A glycine, with no side chain to cover its backbone, marked one end of a helix in this binding site. The target was a peptidase C39 domain-containing protein from the Terrabacteria group, and its partner was a 67-residue minibinder. None of these binders was made or assayed, so every structure and outcome was computed.

Target sequence: MRPDESCVLDVVRYPQRFAPDEWPAGAVLAGEGAQHWSDRACGLACLRMVFDHFGLPVPSQWELLVEALELDAYTPRGWKHQGLADLAVRRGLVAVPLAIGGVDELHALLRGGGPVIVSVTHELPVDGRRGGHLVVVAGVRIPEHEVVFRDPSRWGGENSVVPAERFVQSFSGRGIAFSRAT

Starting binder: SLKSEGKSPRFILIVLLNIDEDVFDEKDKKKLKRIRKILKSQKKPFSYMDNEEINKLFEKVKKIIDE

Co-folded model of the target and the binder:
């Protein structure tokens, strides 16, 4: 594969908010209801996008949330990347939390493995903050100098590509890499 | 484990460069440091290496993995 070649994977977006029929009426998980978890389920939606990409069965977001809480994958500070990785390993993927040094390393992970879950600031505001939200990187376009992503937040319903310079300014430098086991 | 199973060389090299060394025992940490010295000595980013270049680099790294 030539070094100047764009890599854009097929990644179907899943939203983080629970649909009205996805949350059992009156149900509470870890003392919290549907609105609380809809505001916080970015990591779970990102995993569903990754499972879909690899052709795996995609659990409901409710089922995945229940499983994630059983693993203690959520903290008041957000999703443990290792906890999210463990959910993927249970389904037969290789999943590795790691530092990612920039867009060139994202490009290599996409070419060599699959979609990458990354920590960024919600809406990519370019204000010095780096992290606090999870999205899936689906691609890097080399001539355009763009990052293609799928954001499970409402903002992500209309925003899926930004200049690489904007992306890196909100990117924490941490994420989860995925590949098939075989 | 540093062993590669069913993963592409490009993926393995990026993971080895960036994974938290604390997941490895002391013997494997020493290997990882040697591997990282090789990876960081490359004159161009991984995104600029074609598959042939990546495979050659991986063969160097695999020799250390397999010791």
């Amino acid at each position: 594969m030539r070094p100047d070649e764009s890599c854009v994977l097929d990644v179907v977006r899943y939203p983080q908010r629970f649909a009205p029929d996805e949350w059992p009426a009156g149900a509470v998980l870890a003392g919290e209801g549907a609105q609380h978890w809809s505001d916080r389920a970015c990591g779970l939606a990102c995993l569903r996008m990754v499972f879909d990409h690899f052709g795996l069965p995609v659990p409901s977001q409710w089922e995945l949330l229940v499983e994630a809480l059983e693993l203690d994958a959520y903290t008041p500070r957000g999703w443990k990347h290792q906890g999210l990785a463990d959910l993927a390993v249970r389904r037969g993927l290789v999943a590795v939390p790691l530092a990612i040094g920039g867009v060139d390393e994202l490009h290599a992970l996409l070419r060599g493995g699959g979609p990458v879950i990354v920590s960024v600031t919600h809406e990519l505001p370019v204000d010095g903050r780096r992290g606090g939200h999870l999205v899936v990187v689906a691609g890097v376009r080399i001539p355009e100098h763009e990052v293609v992503f799928r954001d499970p937040s409402r903002w992500g319903g209309e925003n899926s590509v930004v200049p690489a310079e904007r992306f890196v300014q909100s990117f924490s430098g941490r994420g989860i890499a995925f590949s098939r086991a075989t | 484990s540093l062993k590669s199973e069913g993963k592409s060389p490009r993926f393995i090299l990026i993971v080895l460069l960036n994974i938290d060394e604390d997941v490895f025992d002391e013997k494997d940490k020493k290997k990882l440091k040697r591997i990282r010295k090789i990876l960081k000595s490359q004159k161009k980013p991984f995104s600029y290496m074609d598959n042939e270049e990546i495979n050659k680099l991986f063969e160097k790294v695999k020799k250390i993995i397999d010791e």

That glycine, the target's G112, met the binder's S8, R10 and F11. Along the binder's first helix, F11 also reached the target's V94, L109 and A177 to S179, while I14 and N18 lay against the target's E105. Each round mutated the best design so far, initially this one.

## Round 1: G6->Y and L17->F

The variant with G6->Y and L17->F was predicted to bind about as well as the start and was not kept. In a binder loop, G6 had grazed the target's R180 to T182, whereas tyrosine rested on the target's V94. The binder's K7 and F11 lost contact with that valine, so gains and losses may have cancelled. On the first helix, F17 found no steady partner.

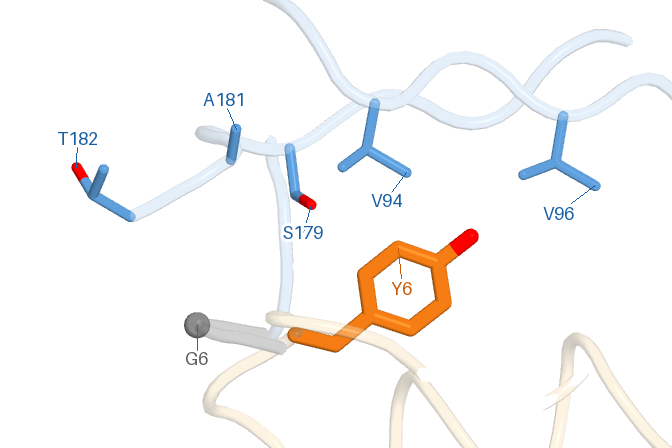
G6->Y near the target's V94 and S179, with the old side chain gray, the new one orange and target residues blue. The close-ups each come from a single predicted structure, whose polar contacts are dashed; the text goes by what most predictions agree on, which may be fewer bonds.

## Round 2: S47->V and Y48->V

The binder bearing S47->V and Y48->V was expected to stick far worse than the start. In their loop, S47 had leaned on the target's D104 and H107, while Y48 had no lasting contact. The variant could not be placed reliably. Two branched, nonpolar residues may have suited this polar patch poorly.

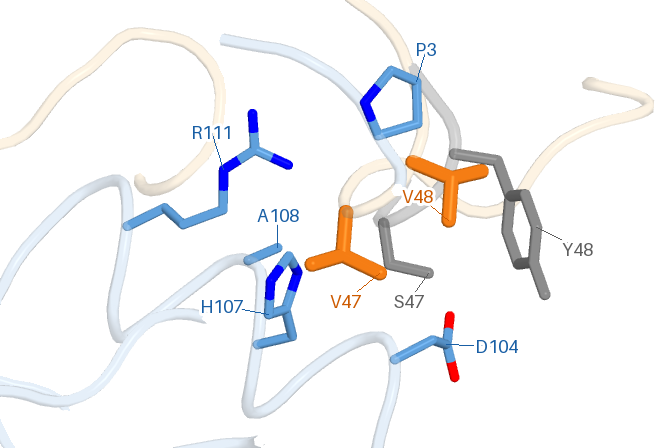
S47->V and Y48->V laid onto the earlier pose, near the target's D104, H107 and R111.

## Round 3: K7->M and N18->V

After K7->M and N18->V, the modelled binder held on more loosely than the start, in an uncertain position. Loop residue K7 had touched the target's V94. N18 had lain against the target's L98 and A99 and hydrogen-bonded to E105. Valine's side chain cannot make that bond, a plausible cost, although neither mutation was tried alone.

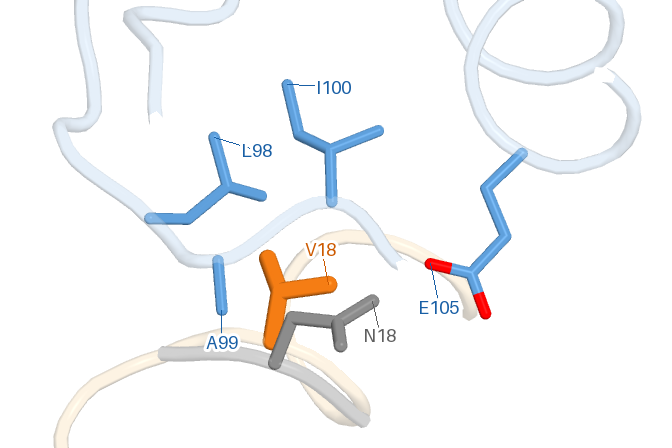
N18->V laid onto the earlier pose, beside the target's L98, A99 and E105.

## Round 4: L17->Y and S47->R

Predicted affinity after L17->Y and S47->R stood below that of the start. L17 had only brushed the target's E105, and S47 had sat against its D104 and H107. Arginine might have complemented the aspartate but was perhaps too bulky. No trustworthy structure emerged to settle the matter.

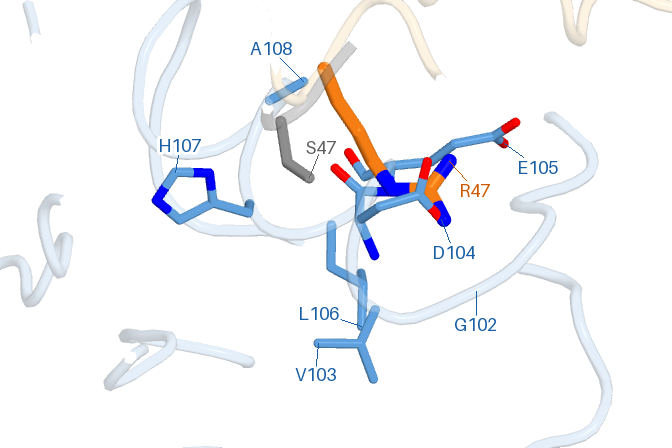
S47->R laid onto the earlier pose, by the target's D104 and H107.

## Round 5: F11->M and I19->Y

F11->M and I19->Y came next, giving a far looser predicted binder than the start. The ring of F11 had covered a largely nonpolar patch, and loop residue I19 had met the target's V96. Either contact could have suffered, but the variant's placement was too doubtful to show which.

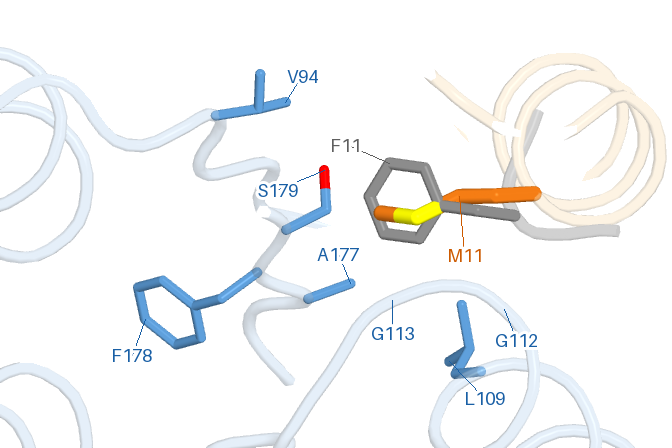
F11->M among the target's V94, L109, G112 and F178.

## Round 6: F11->I and N51->D

When the binder carried F11->I and N51->D, its computed affinity fell far below the start's, with no dependable binding geometry. Short, branched isoleucine probably could not span the target's V94, L109 and F178 as the ring had. N51, on the binder's third helix, had only skimmed the target's R111.

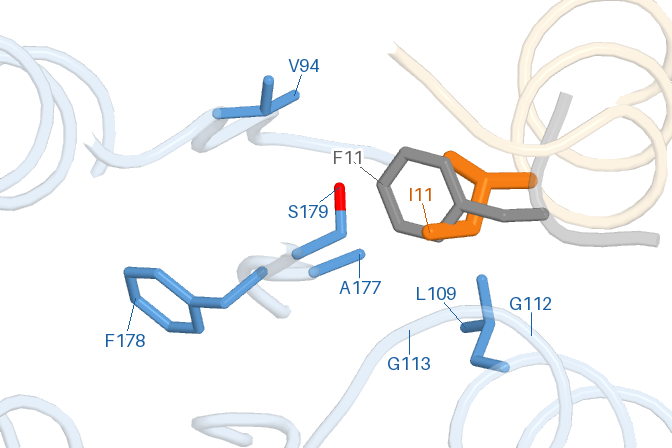
F11->I facing the target's V94, L109 and F178.

## Round 7: E5->G and I14->L

The E5->G and I14->L variant was compared with the start, and its predicted binding was worse. Loop residue E5 had scarcely reached the target's A181, while I14 had nestled against its E105, A108 and L109. A more flexible loop or leucine's different branching might have been responsible, but the new contacts remained unresolved.

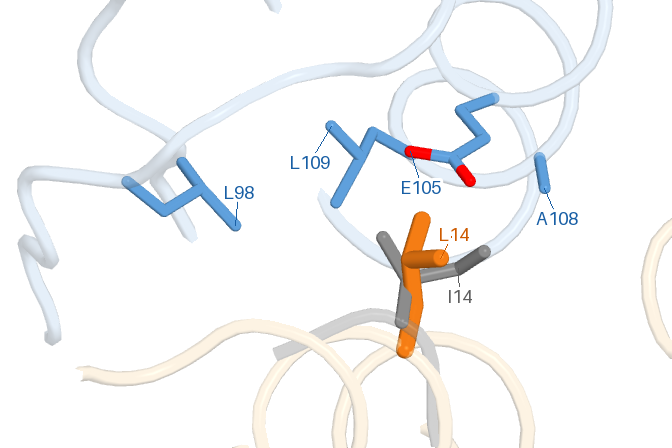
I14->L beside the target's E105, A108 and L109.

## Round 8: N51->D

The binder bearing N51->D alone was predicted to stick worse than the start, with no clear placement. An acid near the target's R111 might have seemed attractive, and the faint original contact did not explain the loss. The drop was smaller than in round 6, suggesting that F11->I had added harm there.

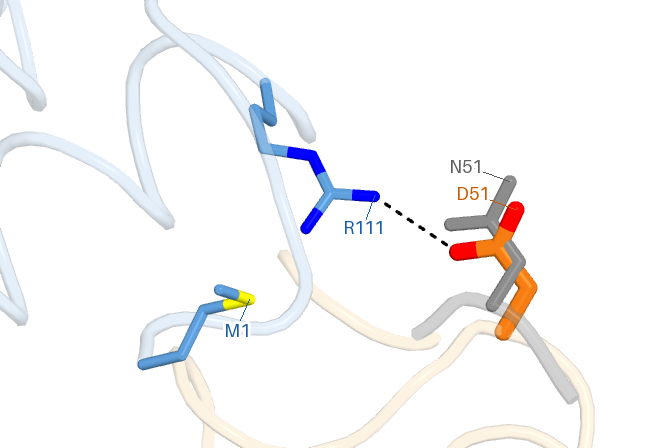
N51->D with the target's M1 and R111.

## Round 9: R10->F and V15->S

After R10->F and V15->S, both on the first helix, the binder's expected hold was far looser than the start's. R10 had lain along the target's A108, R111 and G112 despite sharing R111's charge, and V15 had grazed the target's V96 and L98. No firm structure resulted, but any relief from repulsion was apparently outweighed, perhaps by the rigid ring or by polar serine facing nonpolar neighbours.

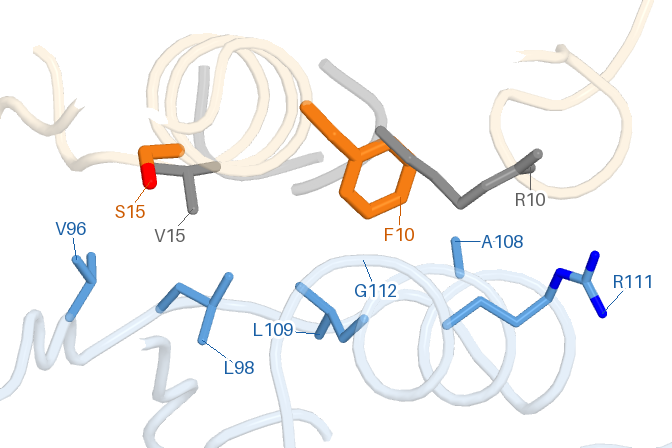
R10->F and V15->S near the target's V96, L98, A108 and R111.

## Round 10: F11->M

Computed affinity after F11->M alone stood far below the start's, and the complex was again poorly defined. This mutation thus sufficed for a large loss without I19->Y. Methionine is hydrophobic too, so the patch around the target's L109 and G112 seemed to need the broad, flat shape of a ring.

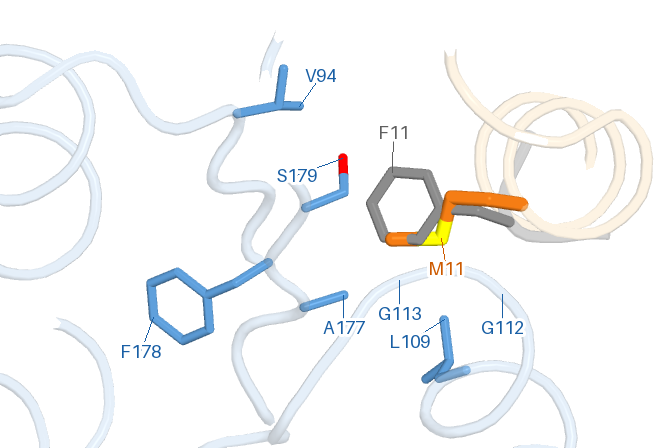
F11->M against the target's L109, G112, G113 and F178.

## Round 11: E5->L

E5->L produced a far tighter predicted binder than the start and became the best design so far. Glutamate had hovered by the target's A181, whereas leucine lightly touched its V94 and V96. The binder's K7 shifted from the target's V94 to T182, and the binder's V15 settled onto V96. A nonpolar residue probably suited those valines, although such light contact hardly explained the size of the gain.

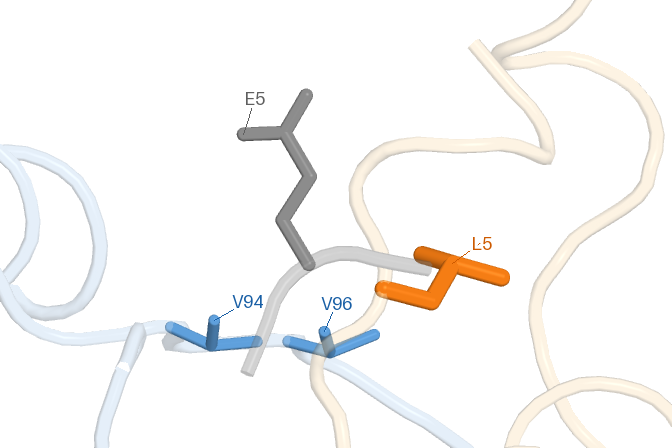
E5->L near the target's V94 and V96, with the old binder laid onto the new pose.

## Round 12: G6->S

With G6->S added, predicted affinity fell far below that of the E5->L design. Serine kept glycine's glancing contacts with the target's V94 and S179 and also brushed R180, which did not explain the loss. The loop may have needed glycine's flexibility once L5 was present, since tyrosine had been tolerated here in round 1.

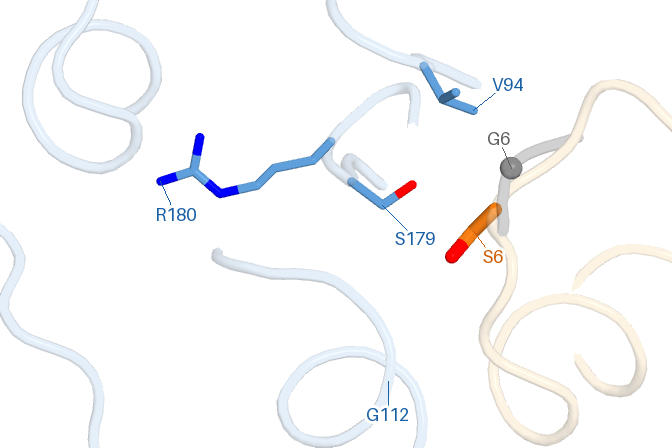
G6->S by the target's V94, S179 and R180.

## Round 13: D50->Y

The D50->Y variant was computed to bind worse than the best design so far. In its binder loop, D50 had lacked a steady partner, while tyrosine leaned on the target's P3. An added contact was therefore no guarantee of improvement, and the cause of the loss remained unclear.

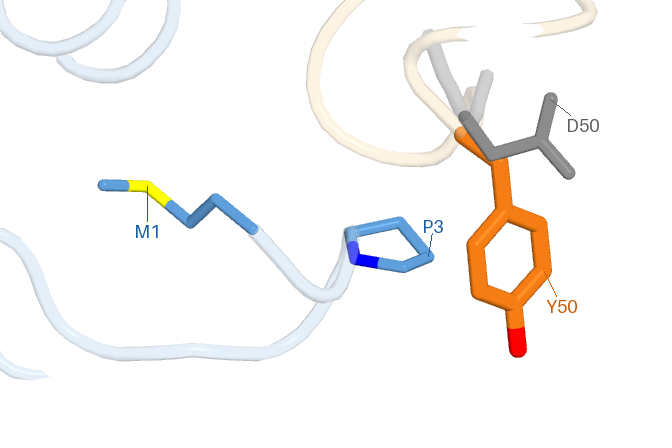
D50->Y near the target's M1 and P3.

## Round 14: I14->V and L17->K

The binder bearing I14->V and L17->K was predicted to stick better than the E5->L design, and both mutations were carried forward. The smaller valine preserved contact with the target's E105 and L109. One helical turn along, lysine formed a salt bridge with E105, which leucine had merely grazed. That charge pairing was a likely source of the gain, though it was not isolated.

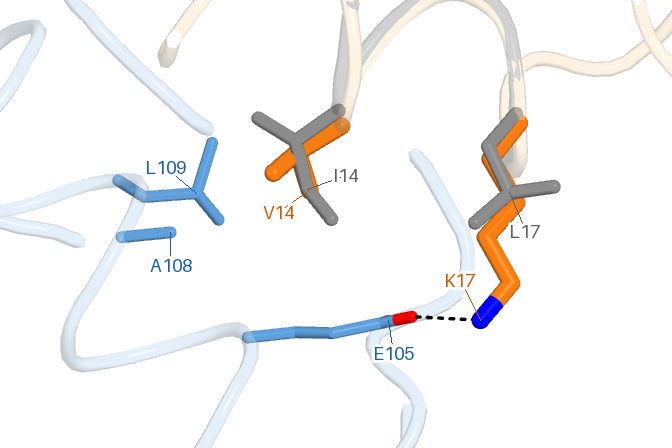
I14->V and L17->K beside the target's E105, A108 and L109.

## Round 15: S8->N and D50->P

After S8->N and D50->P, the modelled binder held on more tightly than the best design so far, and both loop mutations were kept. N8 still rested on the target's G112 but lost serine's hydrogen bond to its backbone. P50 made no stable contact, yet the binder's nearby S47 gained a backbone hydrogen bond with the target's R111, and Y48 settled against the target's D104 and hydrogen-bonded to it. Proline may have stiffened this loop favorably, but either mutation could have contributed.

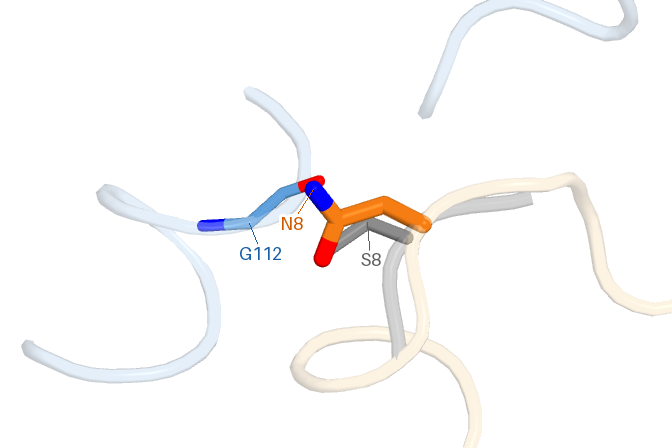
S8->N next to the target's G112.

## Round 16: V14->A

Predicted affinity after V14->A stood below that of the best design so far, so valine stayed. Alanine still touched the target's L109 but no longer reached E105. The binder also lost K17's salt bridge and the contacts of R10 and N18 with the target's A108 and A99, respectively. Some bulk here seemed necessary to seat the first helix.

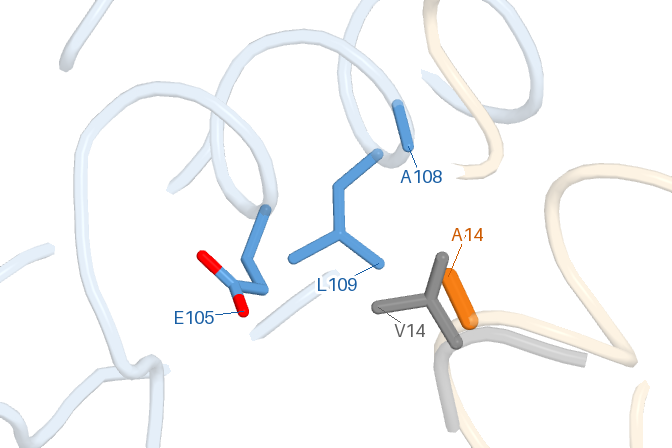
V14->A facing the target's E105, A108 and L109.

## The resulting design

The overall best came from round 15. It carried E5->L, S8->N, I14->V, L17->K and D50->P, had a confidently modelled interface, and was predicted to bind far better than the start.

Final binder: SLKSLGKNPRFILVVLKNIDEDVFDEKDKKKLKRIRKILKSQKKPFSYMPNEEINKLFEKVKKIIDE

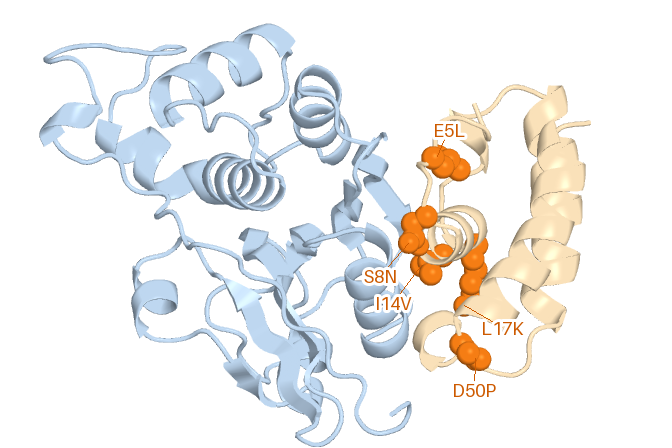
The final complex, with the target pale blue, the binder pale orange and side chains that differ from the start as orange spheres.

The predictions favored a binder whose first helix laid an aromatic F11 over the target's V94, L109 and G112. Around the target's E105, they favored a beta-branched residue at binder position 14, a positive lysine at 17 and a hydrogen-bonding asparagine at 18. Nonpolar L5, V15 and I19 faced the target's V96, and the preferred loops held G6, N8 and P50, with S47 and Y48 supplying hydrogen bonds. Several of these preferences rested on paired mutations.

The clearest things to avoid, each predicted to weaken binding on its own, were methionine in place of the ring at 11, alanine at 14, serine at 6, tyrosine at 50 and aspartate at 51.